# Side-chain replacements in a nanobody against a HicB-like antitoxin

The binder covers a helical face of the target and the strand and loops beside it, a surface that mixes hydrophobic side chains, glycines and charged groups. The target is a HicB-like antitoxin domain-containing protein from Ignavibacteria, and the binder is a 126-residue nanobody. Structures and effects on binding are all computed, so they are plausible estimates rather than measurements.

Target sequence: MNDYLIVIEKTKTGFSAFSPDFPGCIATGKTKKDVERKINDALEFHIEGLKLEGESIPSPRSYSIYKKLSNEKRKTRVV

Starting nanobody: QVQLQESGGGLVQAGGSLRLSCAASGSTFSIRIMGWYRQAPGKEREFVAGIWRRGLAGYADSVKGRFTISRDNAKNTVYLQMNSLKPEDTAVYYCAVDTKDGGGPGSPYGLGAHYWGQGTQVTVSS

Backbone model:
């Protein structure tokens, strides 16, 4: 089972989503749930089209991590 | 490299129809999907419709049943027939293509995967 990364970004008026493994496969929506549905539909449209055209389907090559970065400033001494 | 030229925008009353056209030139043999996006002032650009070379078409939910996308591969031209127009369809409509080459090696987020036209205004009055 191949799992493709989906990136969801908050925007001024809602959300957008894309998959790094499928350039040009983009969706927008008012809520995270809406944009998740839309990007899934867009991915299916892309995969179905690639199969129809006899093109290869990209392998998943994208992964994400979350890194906690220290941004704590030195505590000011208070007596 | 692909150049896109849109036409067919304008002002129309609600319930009316418009037909948008977009002709592609340049390295058109690499084009896979031709389609349309739209952006209203203060809103995000949104997908409207797209069509693969062999005719598989997809539509945003908001336009299904009202809009029809088609393409003429011999002319490298995509069309958007817009029927039963509503004021909420008011936006700048952008022609866009997706190519086999994408953005090439090292292109972040596939910036070369999309070629965009300059846009055509569609205004639907009540």
């Amino acid at each position: 089972m191949n799992d493709y990364l989906i990136v969801i970004e908050k925007t001024k008026t809602g959300f957008s989503a894309f998959s790094p493994d499928f350039p040009g496969c983009i969706a927008t929506g008012k809520t995270k749930k809406d944009v998740e549905r839309k990007i899934n539909d867009a991915l299916e449209f892309h995969i179905e089209g690639l199969k129809l055209e006899g093109e290869s389907i990209p392998s998943p090559r994208s992964y994400s991590i979350y890194k906690k970065l220290s941004n704590e400033k030195r505590k000011t001494r208070v007596v | 490299q692909v150049q896109l030229q849109e036409s067919g925008g304008g002002l129309v009353q609600a319930g009316g129809s418009l037909r948008l056209s977009c002709a592609a030139s340049g390295s058109t043999f690499s084009i896979r999907i031709m389609g349309w996006y739209r952006q209203a002032p203060g809103k995000e650009r949104e997908f409207v419709a797209g069509i693969w070379r062999r005719g598989l078409a997809g539509y945003a939910d908001s336009v299904k049943g009202r809009f029809t996308i088609s393409r003429d591969n011999a002319k490298n031209t995509v069309y958007l027939q817009m029927n039963s127009l509503k004021p909420e369809d008011t936006a700048v409509y952008y022609c866009a293509v997706d190519t086999k080459d994408g953005g090439g090696p090292g292109s972040p987020y596939g910036l070369g995967a999309h070629y965009w036209g300059q846009g055509t205004q569609v205004t639907v009055s009540s």

Numbering is sequential along each chain, with no antibody scheme applied. Initially, the binder's Ile33 in CDR1 and Trp52 and Leu56 in CDR2 gather around the target's Phe45, while CDR3 reaches the target's loop at Pro23 and Gly24. Each variant is built on the parent, the best design so far, and compared with it.

## Variant 1: L56E

Predicted affinity after L56E is sharply reduced. The parent's Leu56, in CDR2, rests against the target's Phe45 and Glu48, whereas the variant finds no reliable docking position. A carboxylate here plausibly removes hydrophobic cover from the ring and repels Glu48.

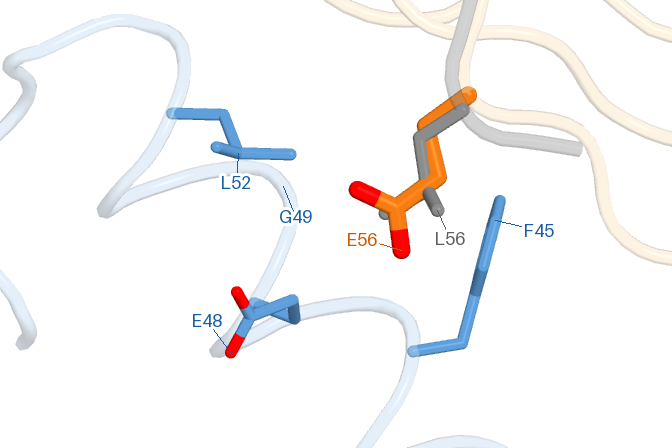
L56E beside the target's Phe45, Glu48, Gly49 and Leu52, with the old side chain gray, the new one orange and target residues blue. In every panel, a dashed line is a polar contact in that particular model; some don't hold up in repeat predictions, and the text doesn't count them.

## Variant 2: R54K, A57T, G58R, A113V

With R54K, A57T, G58R and A113V, modelled binding appears essentially unaffected. In CDR2, Lys54 keeps arginine's contacts with the target's Leu52 and Glu53, and Thr57 remains marginal. Arg58 gains contact with the target's Phe45 and a hydrogen bond to the Asp41 backbone. In CDR3, however, Val113 loses the target's Pro23 and Tyr109 leaves its Phe18. Gains and losses may cancel, and the parent stays.

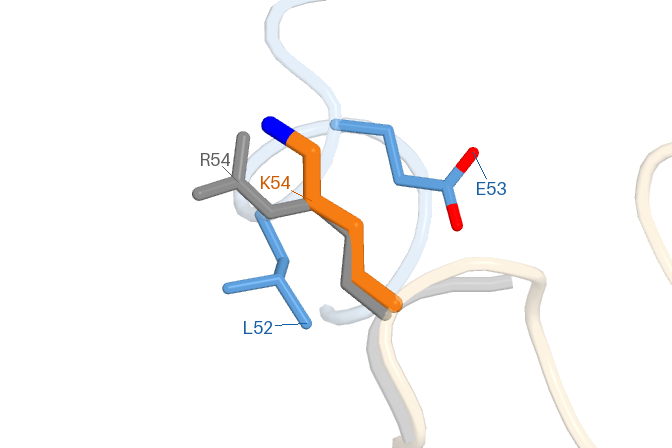
R54K next to the target's Leu52 and Glu53.

## Variant 3: W52A, R54I, L56N, G58Y

Relative to the parent, W52A, R54I, L56N and G58Y are predicted to strongly disfavor complex formation. No dependable pose emerges. The parent's Trp52 lies across the target's Phe45, His46, Gly49, Leu50 and Glu53 and hydrogen-bonds to the Phe45 backbone. Alanine can do little of this, though any of these CDR2 replacements could contribute.

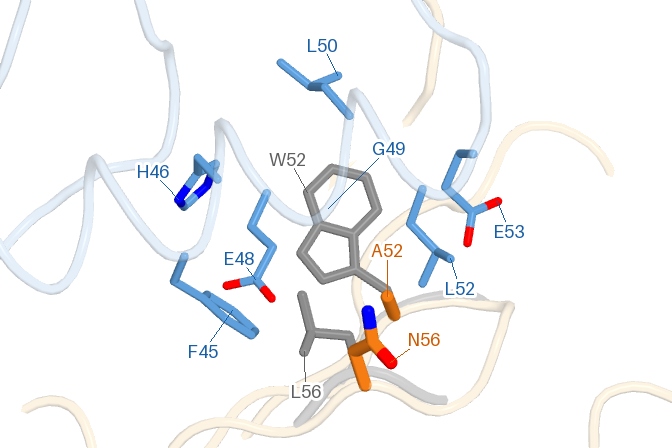
W52A and L56N, with the variant laid onto the parent's pose, along the target's helix from Phe45 to Glu53.

## Variant 4: G50N, W52P, R53H, L56E

The variant with G50N, W52P, R53H and L56E is predicted to be much the weaker binder, and it has no convincing placement. The binder's Gly50 and Arg53 only graze the target in the parent, but the Trp52 ring is central. L56E is damaging even alone, so the other effects cannot be separated.

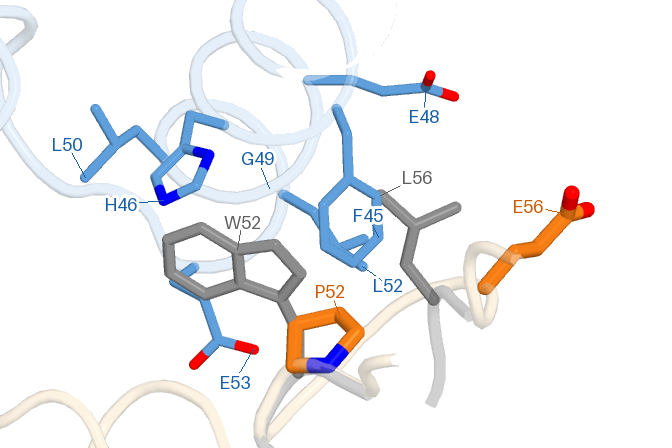
W52P and L56E, with the variant overlaid on the parent's pose, near the target's Phe45, His46, Glu48 and Gly49.

## Variant 5: W52Y, Y109F

Computed affinity after W52Y and Y109F falls steeply, and the docking becomes uncertain. Both positions stay aromatic, but tyrosine may not reproduce the breadth and hydrogen-bond geometry of the binder's Trp52. Tyr109, which meets the target's Phe18 in the parent, also loses its hydroxyl. Either change could be responsible.

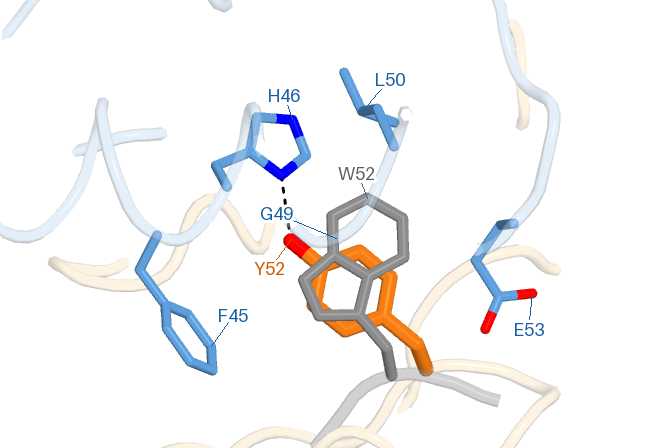
W52Y against the target's Phe45, His46, Gly49, Leu50 and Glu53.

## Variant 6: G112P

In the presence of G112P, predicted binding appears enhanced. The binder's Gly112, in CDR3, has no consistent partner, while Pro112 sits against the target's Gly24. Proline probably stiffens the loop and supplies a nonpolar surface that fits against exposed backbone. The pose shifts, giving up a hydrogen bond from the binder's Arg45 backbone to the target's Thr28, and the contact of Tyr109 with the target's Phe18. This variant becomes the parent.

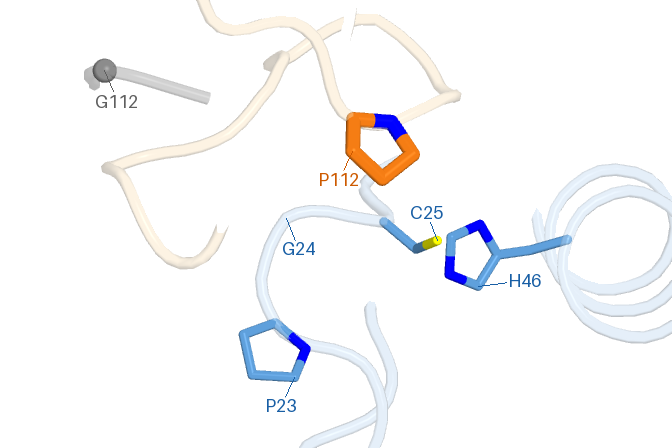
G112P, with the old binder laid onto the new pose, near the target's Pro23, Gly24, Cys25 and His46.

## Variant 7: R54K, G58N, P108Y, L111F

Together, R54K, G58N, P108Y and L111F seem to favor complex formation in the prediction. Asn58 makes fuller contact with the target's Phe45 than glycine does, Tyr108 settles against its Thr28, and the binder's Arg53 backbone gains a hydrogen bond to Glu53. Conversely, Lys54 drops a hydrogen bond to the target's Leu52 backbone, and Phe111 meets Phe45 more lightly than leucine. No single replacement can be credited, and all four carry forward.

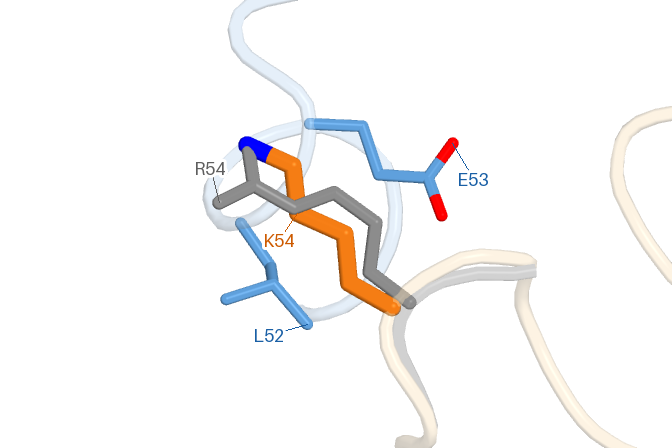
R54K alongside the target's Leu52 and Glu53.

## Variant 8: L56V

Versus the parent, L56V is expected to give the weaker binder. Val56 keeps the target's Phe45 and Glu48 and adds Gly49 and Leu52, so lost contacts do not explain the result. Its shorter, β-branched shape may simply fit less well.

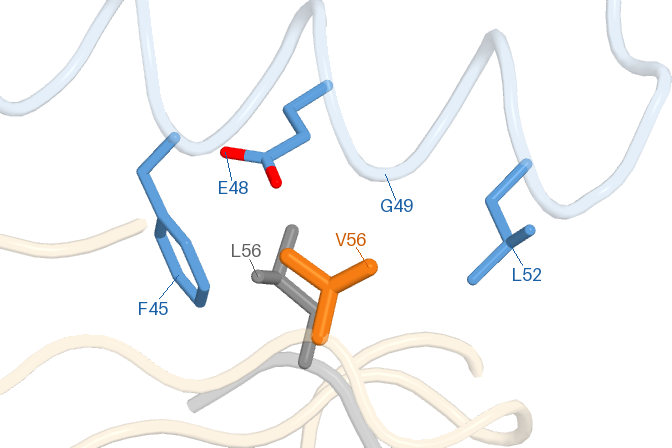
L56V among the target's Phe45, Glu48, Gly49 and Leu52.

## Variant 9: G103T

Predicted affinity after G103T is about unchanged. The parent's Gly103, in CDR3, has no lasting contact, and threonine only brushes the target's Pro23. The position seems peripheral, and glycine stays.

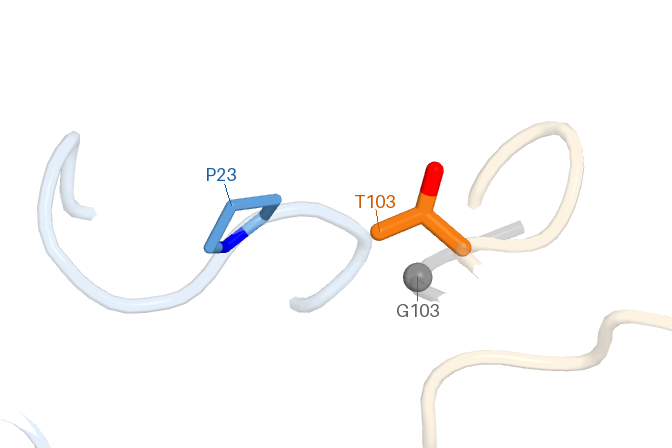
G103T near the target's Pro23.

## Variant 10: G103K

With G103K, computed binding appears unaffected. Lysine's long chain lies against the target's Pro23, which glycine cannot do, but this contact evidently adds little. The parent is retained.

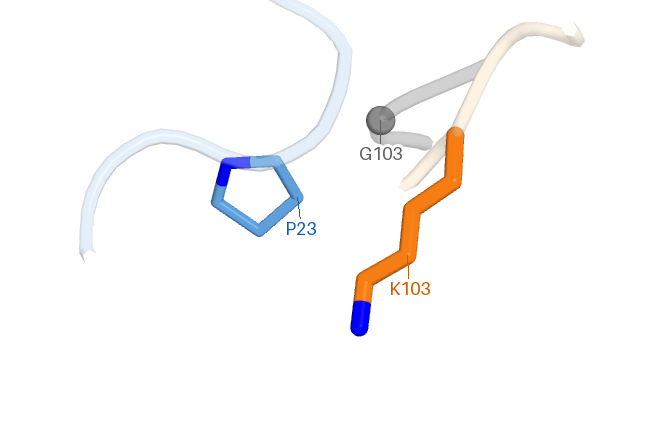
G103K beside the target's Pro23.

## Variant 11: W52Q, K54F

Relative to the parent, W52Q and K54F heavily disfavor the modelled complex. The nanobody docks differently: Gln52 hydrogen-bonds to the target's Ile26 backbone, while Phe54 takes over the patch that Trp52 covers in the parent. This suggests that the patch attracts aromatic rings, but that supplying one from another position is a poor substitute.

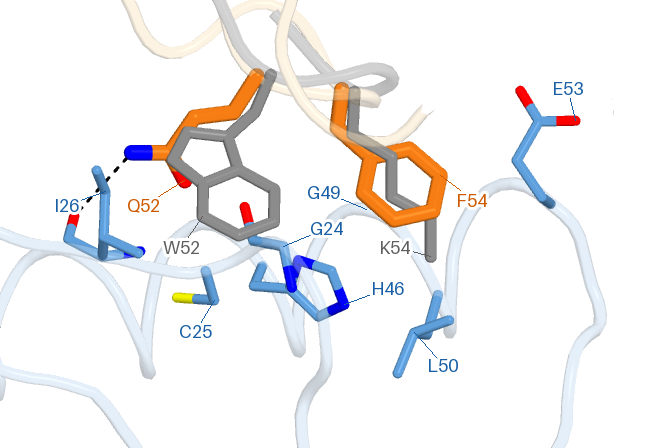
W52Q and K54F, with the old binder laid onto the new pose, near the target's Ile26, His46, Gly49, Leu50 and Glu53.

## Variant 12: I33D

The I33D variant is predicted to be a far weaker binder than the parent. Ile33 presses against the target's Phe45, while aspartate only skims Phe45 and His46. The binder's Trp52 also loses its hydrogen bond to the Phe45 backbone. A short, charged group probably both withdraws hydrophobic contact and unsettles the neighboring tryptophan.

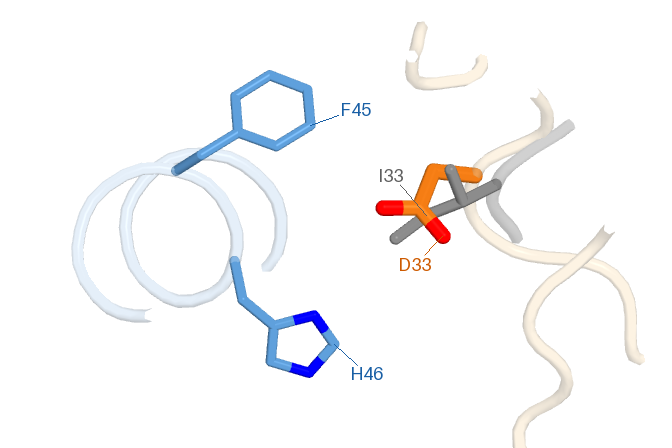
I33D facing the target's Phe45 and His46.

## Variant 13: I33K, K54N, A57Y, P105A

Modelled affinity after I33K, K54N, A57Y and P105A is reduced. Lys33 keeps the target's Phe45 and hydrogen-bonds to His46, while Asn54 adds a bond to Glu53 but leaves Leu52. Tyr57 and Ala105 contribute little contact. The pose shifts, bringing the framework's Glu44 onto the target's Thr11, Thr13 and Thr28, but the binder's Trp52, Arg53 and Tyr109 lose hydrogen bonds. The new interactions apparently do not repay that disturbance.

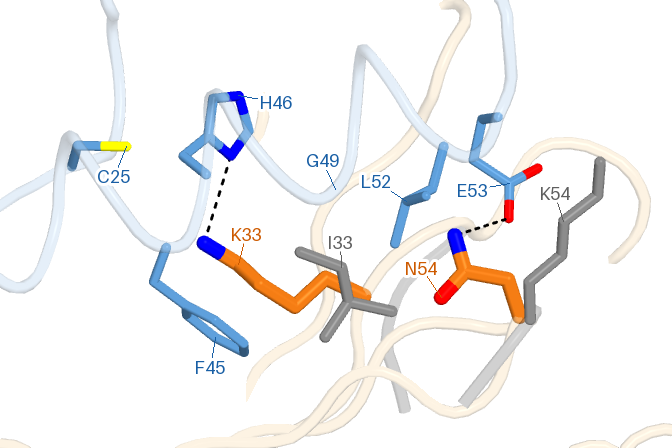
K54N and I33K near the target's Phe45, His46, Leu52 and Glu53.

## Variant 14: G50L, R53P, L56K, F111P

In the presence of G50L, R53P, L56K and F111P, predicted binding is greatly diminished, with no trustworthy pose. Pro53 could distort the CDR2 backbone that bonds to the target's Glu53, and the other three replacements all alter the surroundings of its Phe45. Whatever attraction Lys56 might have for the target's Glu48 does not rescue the combination.

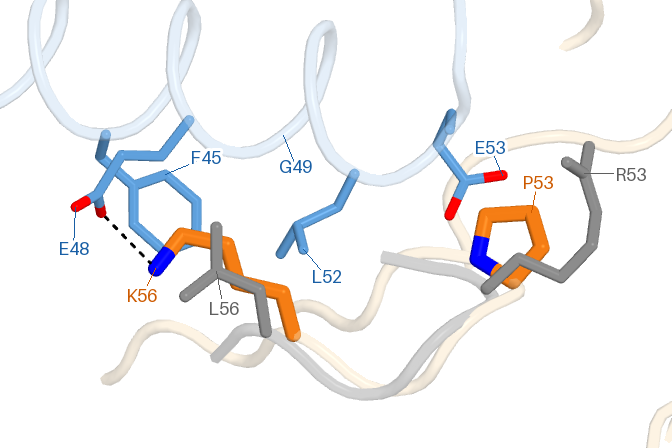
L56K and R53P near the target's Phe45, Glu48, Leu52 and Glu53.

## Variant 15: R32D, L56F

Compared with the parent, R32D and L56F are predicted to disfavor complex formation. In CDR1, Asp32 replaces a lightly engaged arginine and brings negative charge close to the target's Glu55. Phe56 extends leucine's contacts to the target's Gly49 and Leu52, and Phe111 moves onto Phe45, but Arg53 loses its bond to Glu53 and Lys54 leaves Leu52. Repulsion, crowding or both could be at work.

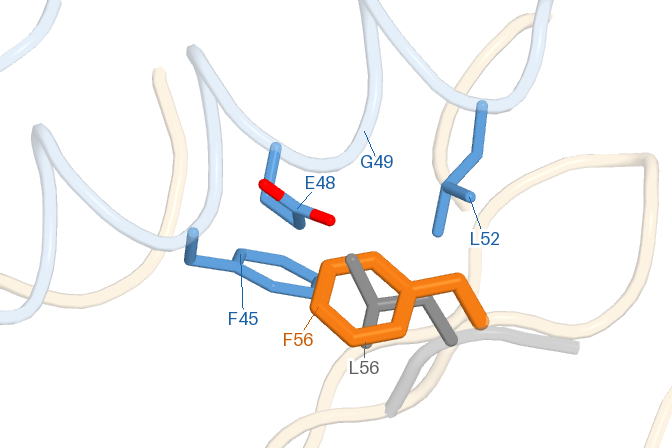
L56F among the target's Phe45, Glu48, Gly49 and Leu52.

## Variant 16: K54R, P105I, Y108F, P112G

The variant with K54R, P105I, Y108F and P112G is computed to be the weaker binder. Arg54 regains its bond to the target's Leu52 backbone and Ile105 grazes Gly24, but Phe108 leaves Thr28. Gly112 gives up most of proline's contact with the target's Gly24, Cys25 and His46. Variant 6 makes that reversal a likely contributor.

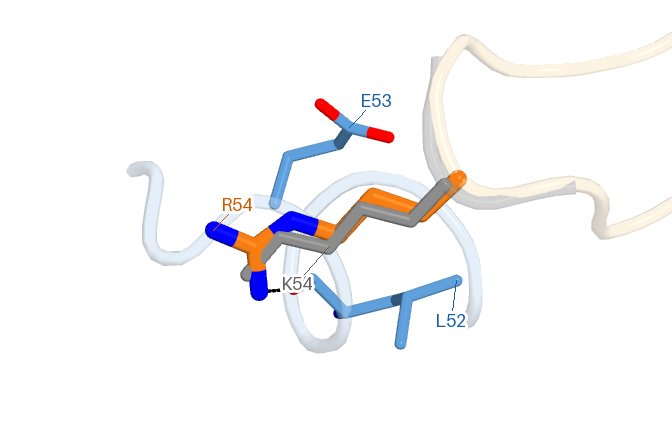
K54R by the target's Leu52 and Glu53.

## Variant 17: K100R

Expected affinity after K100R is roughly unchanged. In CDR3, arginine turns lysine's faint contact with the target's Glu55 into a salt bridge. Water may compete well for this pair at the edge of the interface, and the parent keeps Lys100.

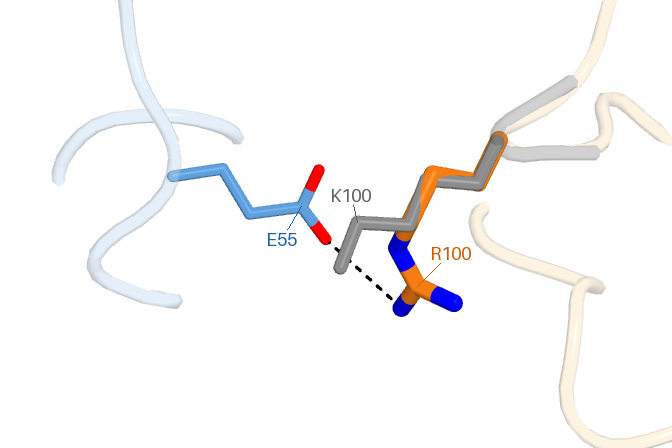
K100R and the target's Glu55.

## Variant 18: G106S, A113V

With G106S and A113V, modelled binding appears enhanced. In CDR3, Ser106 skims the target's Gly24 and Ile26 just as glycine does, and Val113, like alanine, has no regular partner. The binder's Tyr109 even loses a backbone hydrogen bond with the target's Ile26. The contacts do not explain the gain, though a change in loop shape might. Both replacements are kept.

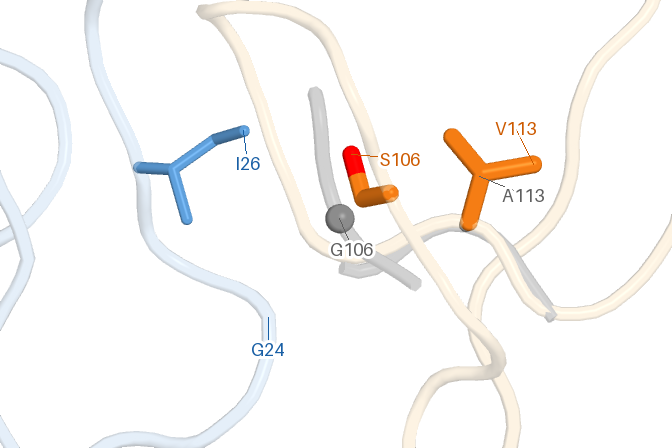
G106S and A113V, with the target's Gly24 and Ile26.

## The resulting design

Variant 18 is the best overall, carrying R54K, G58N, G106S, P108Y, L111F, G112P and A113V. It is predicted to bind far better than the starting nanobody, although its modelled interface is only moderately certain.

Final nanobody: QVQLQESGGGLVQAGGSLRLSCAASGSTFSIRIMGWYRQAPGKEREFVAGIWRKGLANYADSVKGRFTISRDNAKNTVYLQMNSLKPEDTAVYYCAVDTKDGGGPSSYYGFPVHYWGQGTQVTVSS

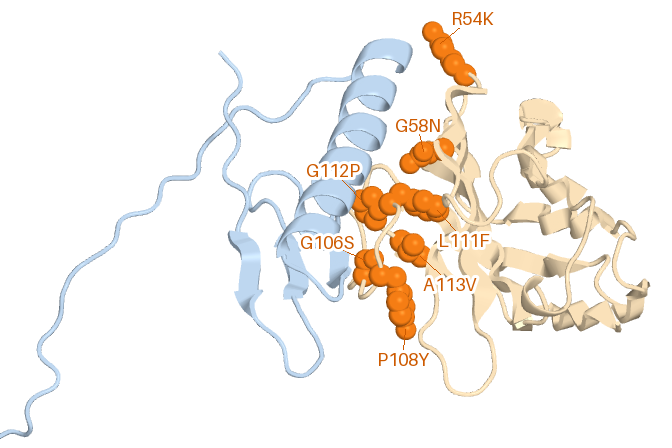
The whole final complex, with the target pale blue, the binder pale orange and side chains that differ from the start as orange spheres.

## What this target wants from a binder

The predictions favor hydrophobic cover around the target's Phe45, supplied by the binder's Ile33, Trp52 and Leu56, with Phe111 alongside. Trp52 offers a broad ring over Gly49 and a hydrogen bond to the Phe45 backbone. Every variant lacking it fares far worse, although none changes it alone. In CDR3, proline is preferred to glycine at 112, against the target's Gly24, Cys25 and His46.

Polar contacts surround this core. The backbone of binder positions 53 and 54 bonds to the target's Glu53, with lysine or arginine at 54 reaching Leu52. The binder's Asn58 and Tyr109 hydrogen-bond to the target's Asp41, with Tyr109 also lying against Ala27, Lys38 and Ala42, and the framework's Asp61 pairs with the target's Arg37. None of these polar contacts is tested in isolation.

The predictions argue against acidic side chains at binder positions 33 and 56, against valine at 56, and against sweeping changes to CDR2 that remove Trp52 or Leu56. Extra peripheral contacts from positions 100 and 103 bring no clear predicted benefit.